Mutations in a minibinder against a Pseudomonas cation transporter

The binder covered a surface of strands and adjoining loops, with both nonpolar and charged side chains, on a Pseudomonas cation transporter. The target sequence may represent one domain of that protein. All structures and binding effects described here were computed, not measured in a laboratory.

Target: MTLNIQDLTKHVKDKKVDELDLISMEGGSYVLHALVNGKSVPVQGSTGEPLHVASLEEARKVLSAVPDVKLFMTQAVAHDEMVGLDSVQPESSRHEIPLRSSL

Starting design, 90 residues: MSRRERLERVSYRLGLAQLLRAFHNEGKIEPEDIEEYVNYYTREIPESDPYVRRLRRFVRALKRGDRRRARRIIERVVRDLARERRRLRQ

Here is the predicted structure of the unmutated complex.
Amino acid sequence: MTLNIQDLTKHVKDKKVDELDLISMEGGSYVLHALVNGKSVPVQGSTGEPLHVASLEEARKVLSAVPDVKLFMTQAVAHDEMVGLDSVQPESSRHEIPLRSSL
Amino acid sequence: MSRRERLERVSYRLGLAQLLRAFHNEGKIEPEDIEEYVNYYTREIPESDPYVRRLRRFVRALKRGDRRRARRIIERVVRDLARERRRLRQ
């Protein structure tokens, strides 16, 4: 299941979205997911591709019509180059950020 | 291919692999949606490329529900790419 921005906006208005997750990738871009009914659902761009934003500011512009909902930022990049062991990689870091920029 | 170009390639591939690992570890994203990410971000890489072939094995393991095999595959892809990037940065 995937959502475009219009679908996302409607689902948030209907209280079906528990949170949004802006997931950073190596190379300075982000993808967006919505937590719906226990599932993390990709948000799509206008032609069905994964929604791809270059910055938090761009993400906020794209989300401008979306009602208040919790927004998290998740860094998918781990310290893989710093670990000399064959152990499980450290978990991604995740923190809540404001949906709207201040001033 | 220049060192800068190789470094950019490996960084791109590592970033996708880390994203896929994060999706798998969270366990809330459907395998079909993970497959769409693989399809999209490897669309300009030949299907014969060992990187793409490893990611296809990862997706197949996810679709079969073989979580341990899927984890093992993606962790090794990440490890190998991280090692390669380290070598290119020296």

Each variant was made from, and compared with, the best design up to that point, called the working design. All mutations were in the binder.

1. Once L19E and R86M were introduced, the binder was predicted to bind far more loosely, and no reliable pose emerged. L19, in helix 1, had rested on target I23, M25 and V31, while R86, in helix 4, had hydrogen-bonded to the backbone of target E81. Burying a carboxylate in that nonpolar patch was a likely cost, although the mutations were not separated. Neither was kept.

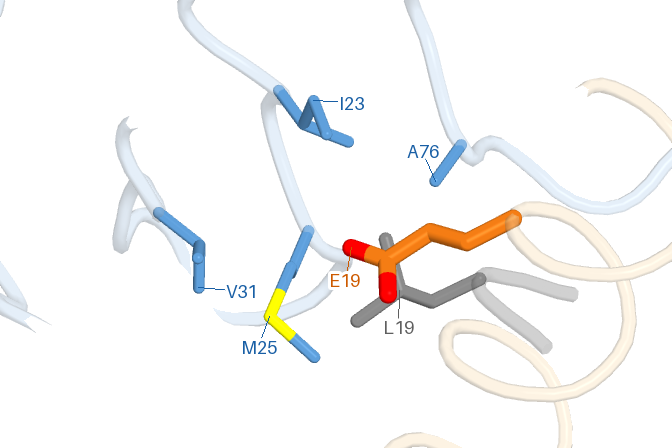
L19E beside target I23, M25, V31 and A76, with the old side chain in gray, the new one in orange and target residues in blue. Here and below, any dashes link polar atoms that lie close in one sampled model; the discussion ignores those that don't recur across predictions.

2. A22F made predicted binding far stronger. The alanine, in helix 1, had only grazed target A76, whereas the phenylalanine lay against target I23, T74, A76 and S92. The ring probably filled a largely nonpolar space that a methyl group had left open. This variant became the working design.

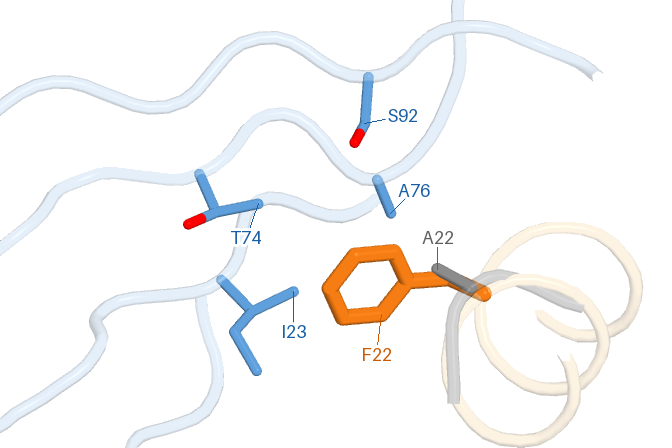
A22F with target I23, T74, A76 and S92.

3. In the N25S/R79P variant, the predicted interaction with the target was essentially preserved. Neither position 25 in helix 1 nor position 79 in helix 4 touched the target consistently, before or after. That may explain why even a proline, which usually disrupts helices, made little difference. The working design was unchanged.

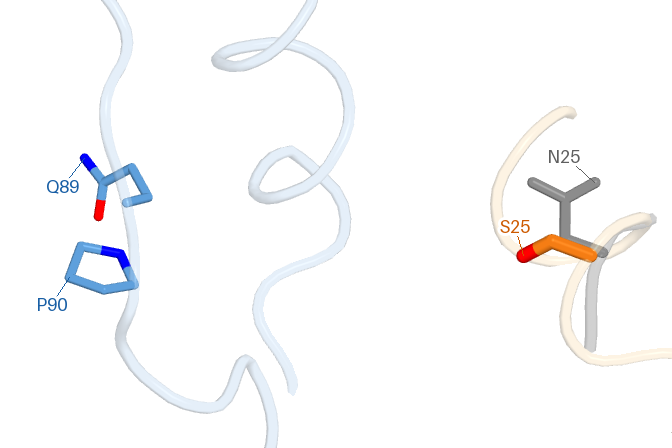
N25S with target Q89 and P90.

4. In the F23M/R86E variant, predicted recognition of the target was poorer. F23, in helix 1, had packed against target H33, which the flexible methionine hardly reached. Position 86 lost its marginal contact with target E81, while binder R21 gained a salt bridge to E81 and binder E75 came unfavorably close to it. Binder Y41 also left target M25. Either looser packing or charge repulsion could have contributed, and both mutations were dropped.

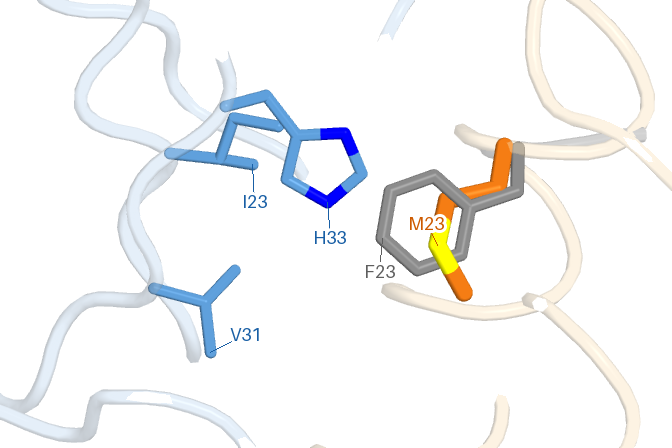
F23M with target I23, V31 and H33.

5. With Y37V and R71L in place, the binder was expected to bind far more loosely and had no dependable pose. Y37, in helix 2, had covered target V31, H33, P42 and P50 and hydrogen-bonded to H33. Valine offers neither that reach nor a hydroxyl. Because R71 in helix 4 had no persistent contact in the working design, losing the tyrosine was the likelier cause, though it was not tested alone. The variant was discarded.

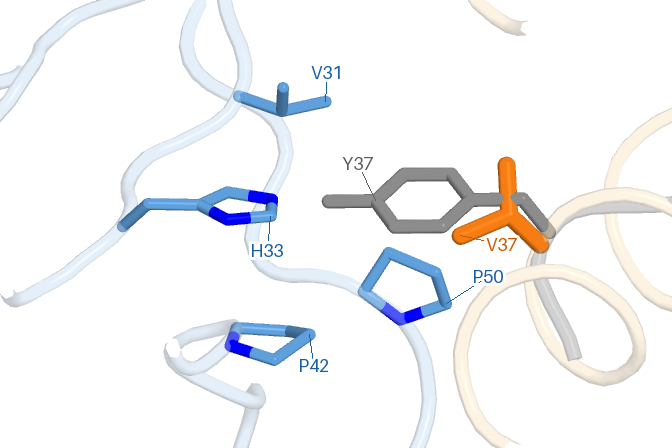
Y37V, laid onto the earlier design's pose, with target V31, H33, P42 and P50.

6. G15R left predicted binding about the same. The glycine in helix 1 had scarcely met target E26, and the arginine packed against it without forming a salt bridge. Binder Y41 lost contact with target M25, which may have offset any gain. G15 was retained.

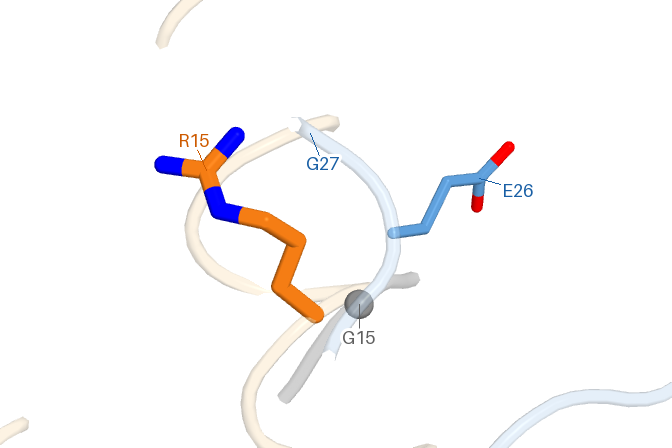
G15R with target E26 and G27.

7. In the Y12R/F23L variant, the modelled interaction was strengthened. Position 12 in helix 1 stayed clear of the target, and L23 packed against target H33 as the phenylalanine had. Binder L19 gained contact with target I23, while binder I29 lost contact with H33. The smaller leucine may have let helix 1 settle differently, but these shifts did not clearly explain the gain or assign it to either mutation. Both entered the working design.

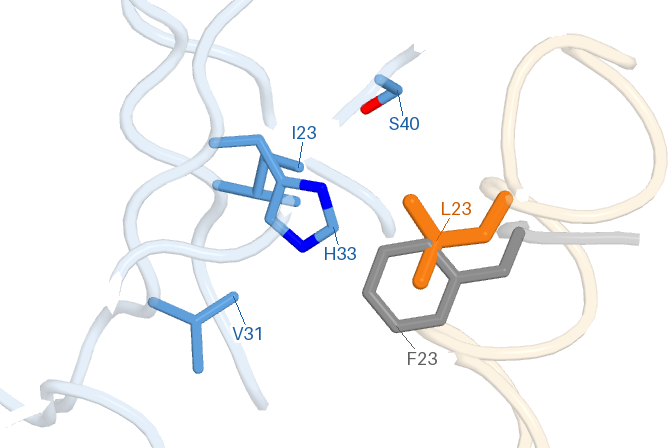
F23L with target I23, V31, H33 and S40.

8. In the L23D variant, predicted recognition was far poorer. Aspartate made only glancing contact with target H33, where leucine had packed. As with methionine earlier, reduced contact with H33 accompanied a setback, and here a charged group probably also paid a penalty for shedding water. L23 stayed.

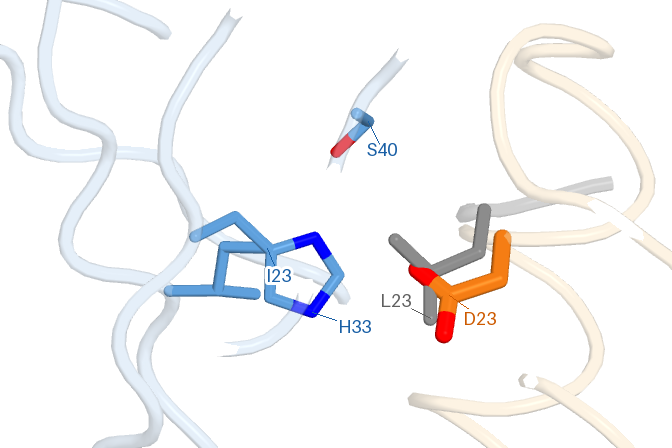
L23D with target I23, H33 and S40.

9. Once E26H and R86Q were introduced, the binder was predicted to hold the target more loosely. Binder E26, in helix 1, had sat near the similarly charged target D21. Histidine removed that repulsion but made no lasting contact, and position 86 had none before or after. Binder F22 lost target S92, while binder D33 gained a hydrogen bond to the backbone of target M1. These changes offered no clear explanation, and the pair was not kept.

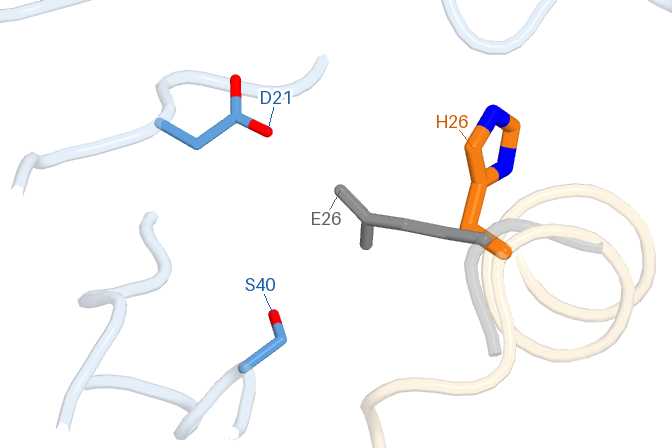
E26H with target D21 and S40.

10. D33F made little difference to computed binding. The aspartate in helix 2 had touched target P42, and the phenylalanine extended this contact to target M1 and V41. Meanwhile, binder L19 lost target I23, so the added packing may have been cancelled out. D33 was retained.

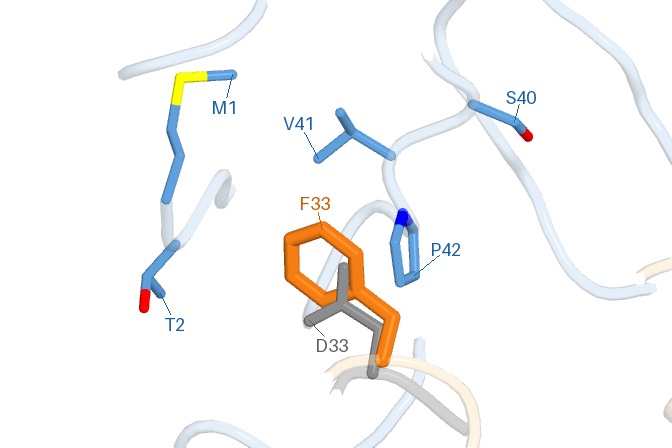
D33F with target M1, V41 and P42.

11. In the K28R/R85K variant, the predicted interaction was maintained. In the loop after helix 1, R28 kept the lysine's packing on target K39 and S40 and its backbone-to-backbone hydrogen bond with S40. In helix 4, K85 kept the salt bridge to target E26. Both swaps conserved positive charge, and new packing of binder V78 and A82 on target D80, and of binder R86 on target E81, brought no clear benefit. Neither mutation was carried forward.

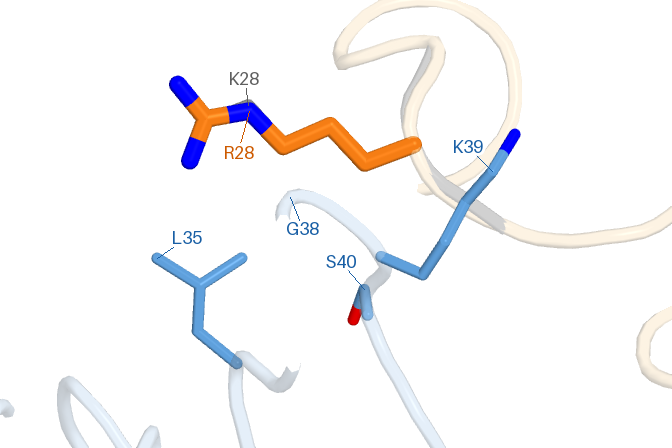
K28R with target K39 and S40.

12. In the S11V/F22Y variant, modelled recognition was intact. V11, in helix 1, packed against target E26, which the serine had only brushed. Y22 still lay on target I23 and T74, but exchanged contacts with A76 and S92 for a hydrogen bond to target D21. The gains and losses appeared to balance, and the working design stood.

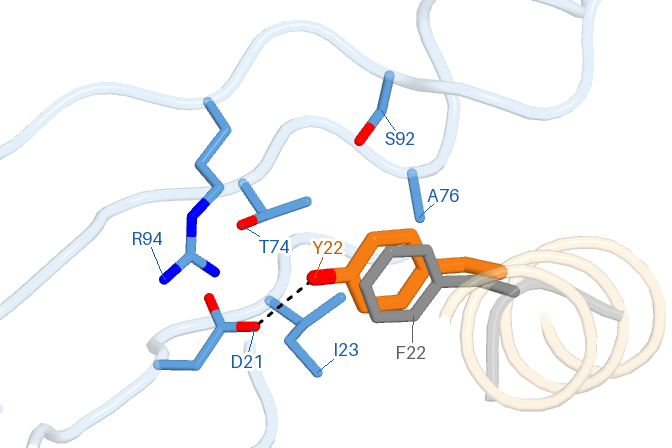
F22Y with target D21, I23, T74, A76 and S92.

13. With R21W and D33R in place, the binder was expected to bind much as before. W21, in helix 1, reached target P90 and E91, where the arginine had made no stable contact. R33 packed on target P42 as the aspartate had, suggesting that this contact did not depend on charge. Binder Y41, R79 and R86 also gained contacts, with target P50, V88 and the D80 backbone respectively, to no evident advantage. The variant was set aside.

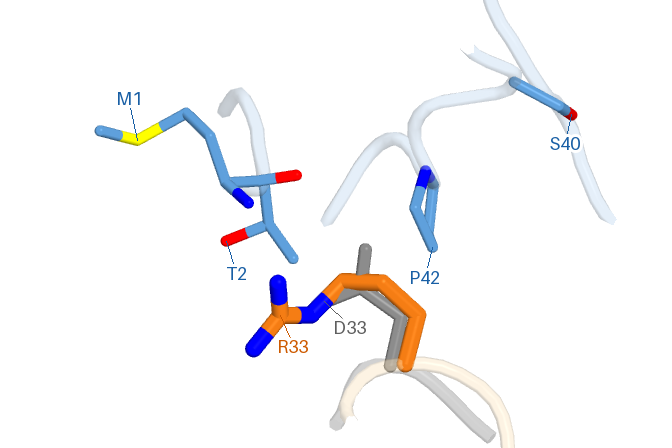
D33R with target M1, T2, S40 and P42.

14. F22H and H24F together left predicted binding about the same. H22 preserved the packing on target I23, T74 and A76 and hydrogen-bonded to target S92. Position 24 in helix 1 remained off the interface. Alongside the tyrosine result, this suggested that the site at position 22 accepted various flat rings, including polar ones. F22 and H24 were retained.

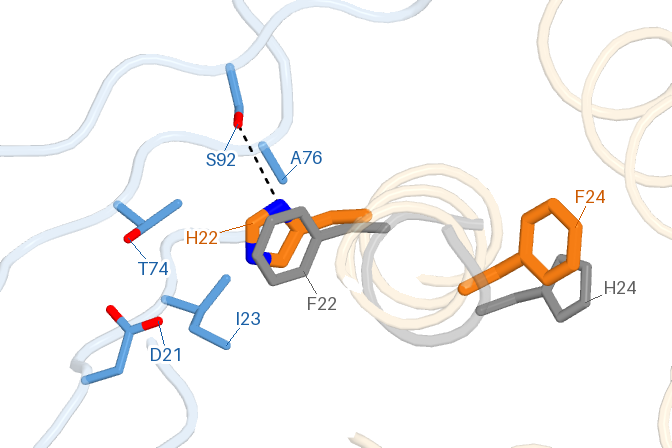
F22H and H24F with target I23, T74, A76 and S92.

15. In the K28R variant, the computed interaction was preserved. Introduced alone, the arginine lost the packing on target K39 and S40 but kept the backbone hydrogen bond to S40. The main chain therefore seemed to matter more here than the choice of basic side chain. K28 stayed.

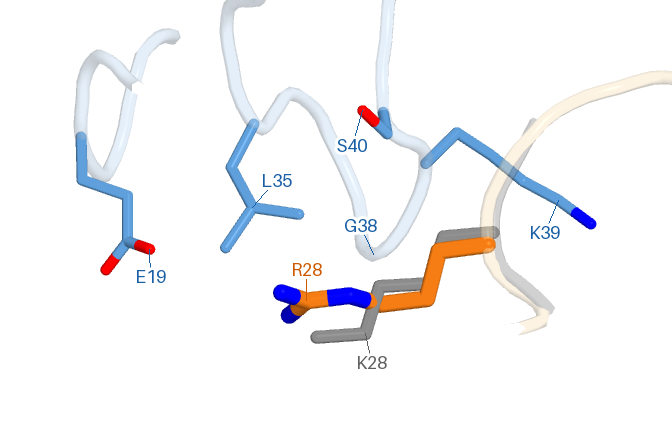
K28R with target K39 and S40.

16. In the L16G/E36W variant, predicted recognition was better. Position 16 in helix 1 only skimmed target M25 with either residue. In helix 2, E36 had barely reached target T2 and Q44, whereas W36 lay against target T2, P42, Q44, E49 and P50 and hydrogen-bonded to the G48 backbone. Binder D33 gained packing and a hydrogen bond with target M1, and binder Y40 reached target H52, although binder L19 lost target I23. The indole, with its broad face and donor nitrogen, was the probable source of the gain, but it was not tested alone. Both mutations joined the working design.

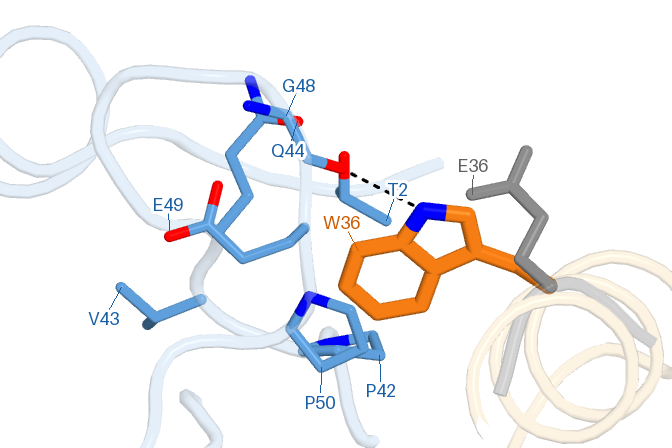
E36W with target T2, P42, Q44, G48, E49 and P50.

17. Once L14V and R89D were introduced, the binder was predicted to bind about as tightly as before. Position 14 in helix 1 remained in faint contact with target E26. In helix 4, D89 gave up the arginine's salt bridge to target E81, suggesting that this pairing near the binder's end contributed little. Neither mutation was kept.

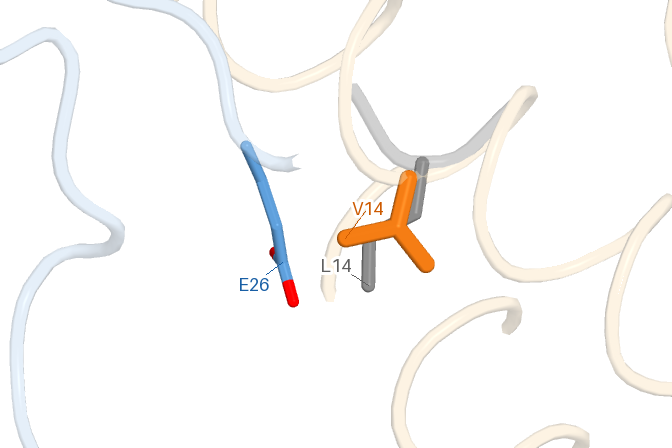
L14V with target E26.

18. L19F and Y37F together made predicted binding weaker. F19 kept the contacts with target M25 and V31 and added I23. F37 still packed on target H33, P42 and P50 but, lacking a hydroxyl, lost the hydrogen bond to H33. Binder L23 also lost H33, while binder I29 gained P42. The missing bond, crowding by the larger residue 19, or both could have been responsible. The working design was unchanged.

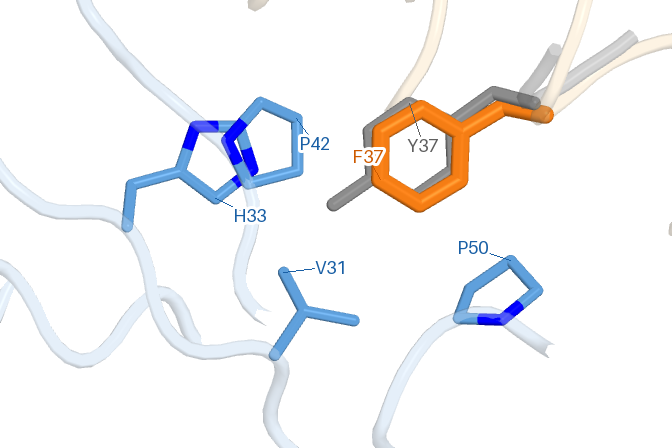
Y37F with target V31, H33, P42 and P50.

The best design was the one from variant 16, carrying Y12R, L16G, A22F, F23L and E36W. It had a confidently modelled interface and was predicted to bind far better than the starting design.

Final design: MSRRERLERVSRRLGGAQLLRFLHNEGKIEPEDIEWYVNYYTREIPESDPYVRRLRRFVRALKRGDRRRARRIIERVVRDLARERRRLRQ

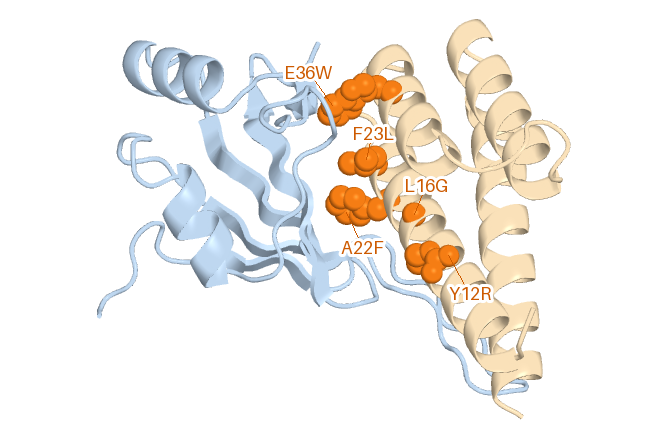
The whole final complex, with the target in pale blue, the binder in pale orange and side chains that differ from the start as orange spheres.

Overall, the predictions favored close packing by binder helices 1 and 2. Helix 1 did best with leucine at position 19 on target M25 and V31, a ring at 22 against target I23 and T74, and a nonpolar residue such as leucine at 23 on target H33. Helix 2 did best with tryptophan at 36 near target P42 and P50, and tyrosine at 37 both packing on and hydrogen-bonding to target H33. Binder Y40 and Y41 extended this surface to target H52. At the edges, binder residue 28 paired its backbone with target S40, and binder E30 and R85 formed salt bridges with target K39 and with target E26 and E81, respectively.

The predictions argued against aspartate at position 23 and, less directly because the mutations were paired, against glutamate or phenylalanine at 19, methionine at 23 and replacement of Y37. Every variant that replaced R86 also fared worse, though each carried another mutation. Added contacts from positions 11, 15, 21 and 33 brought no clear predicted gain.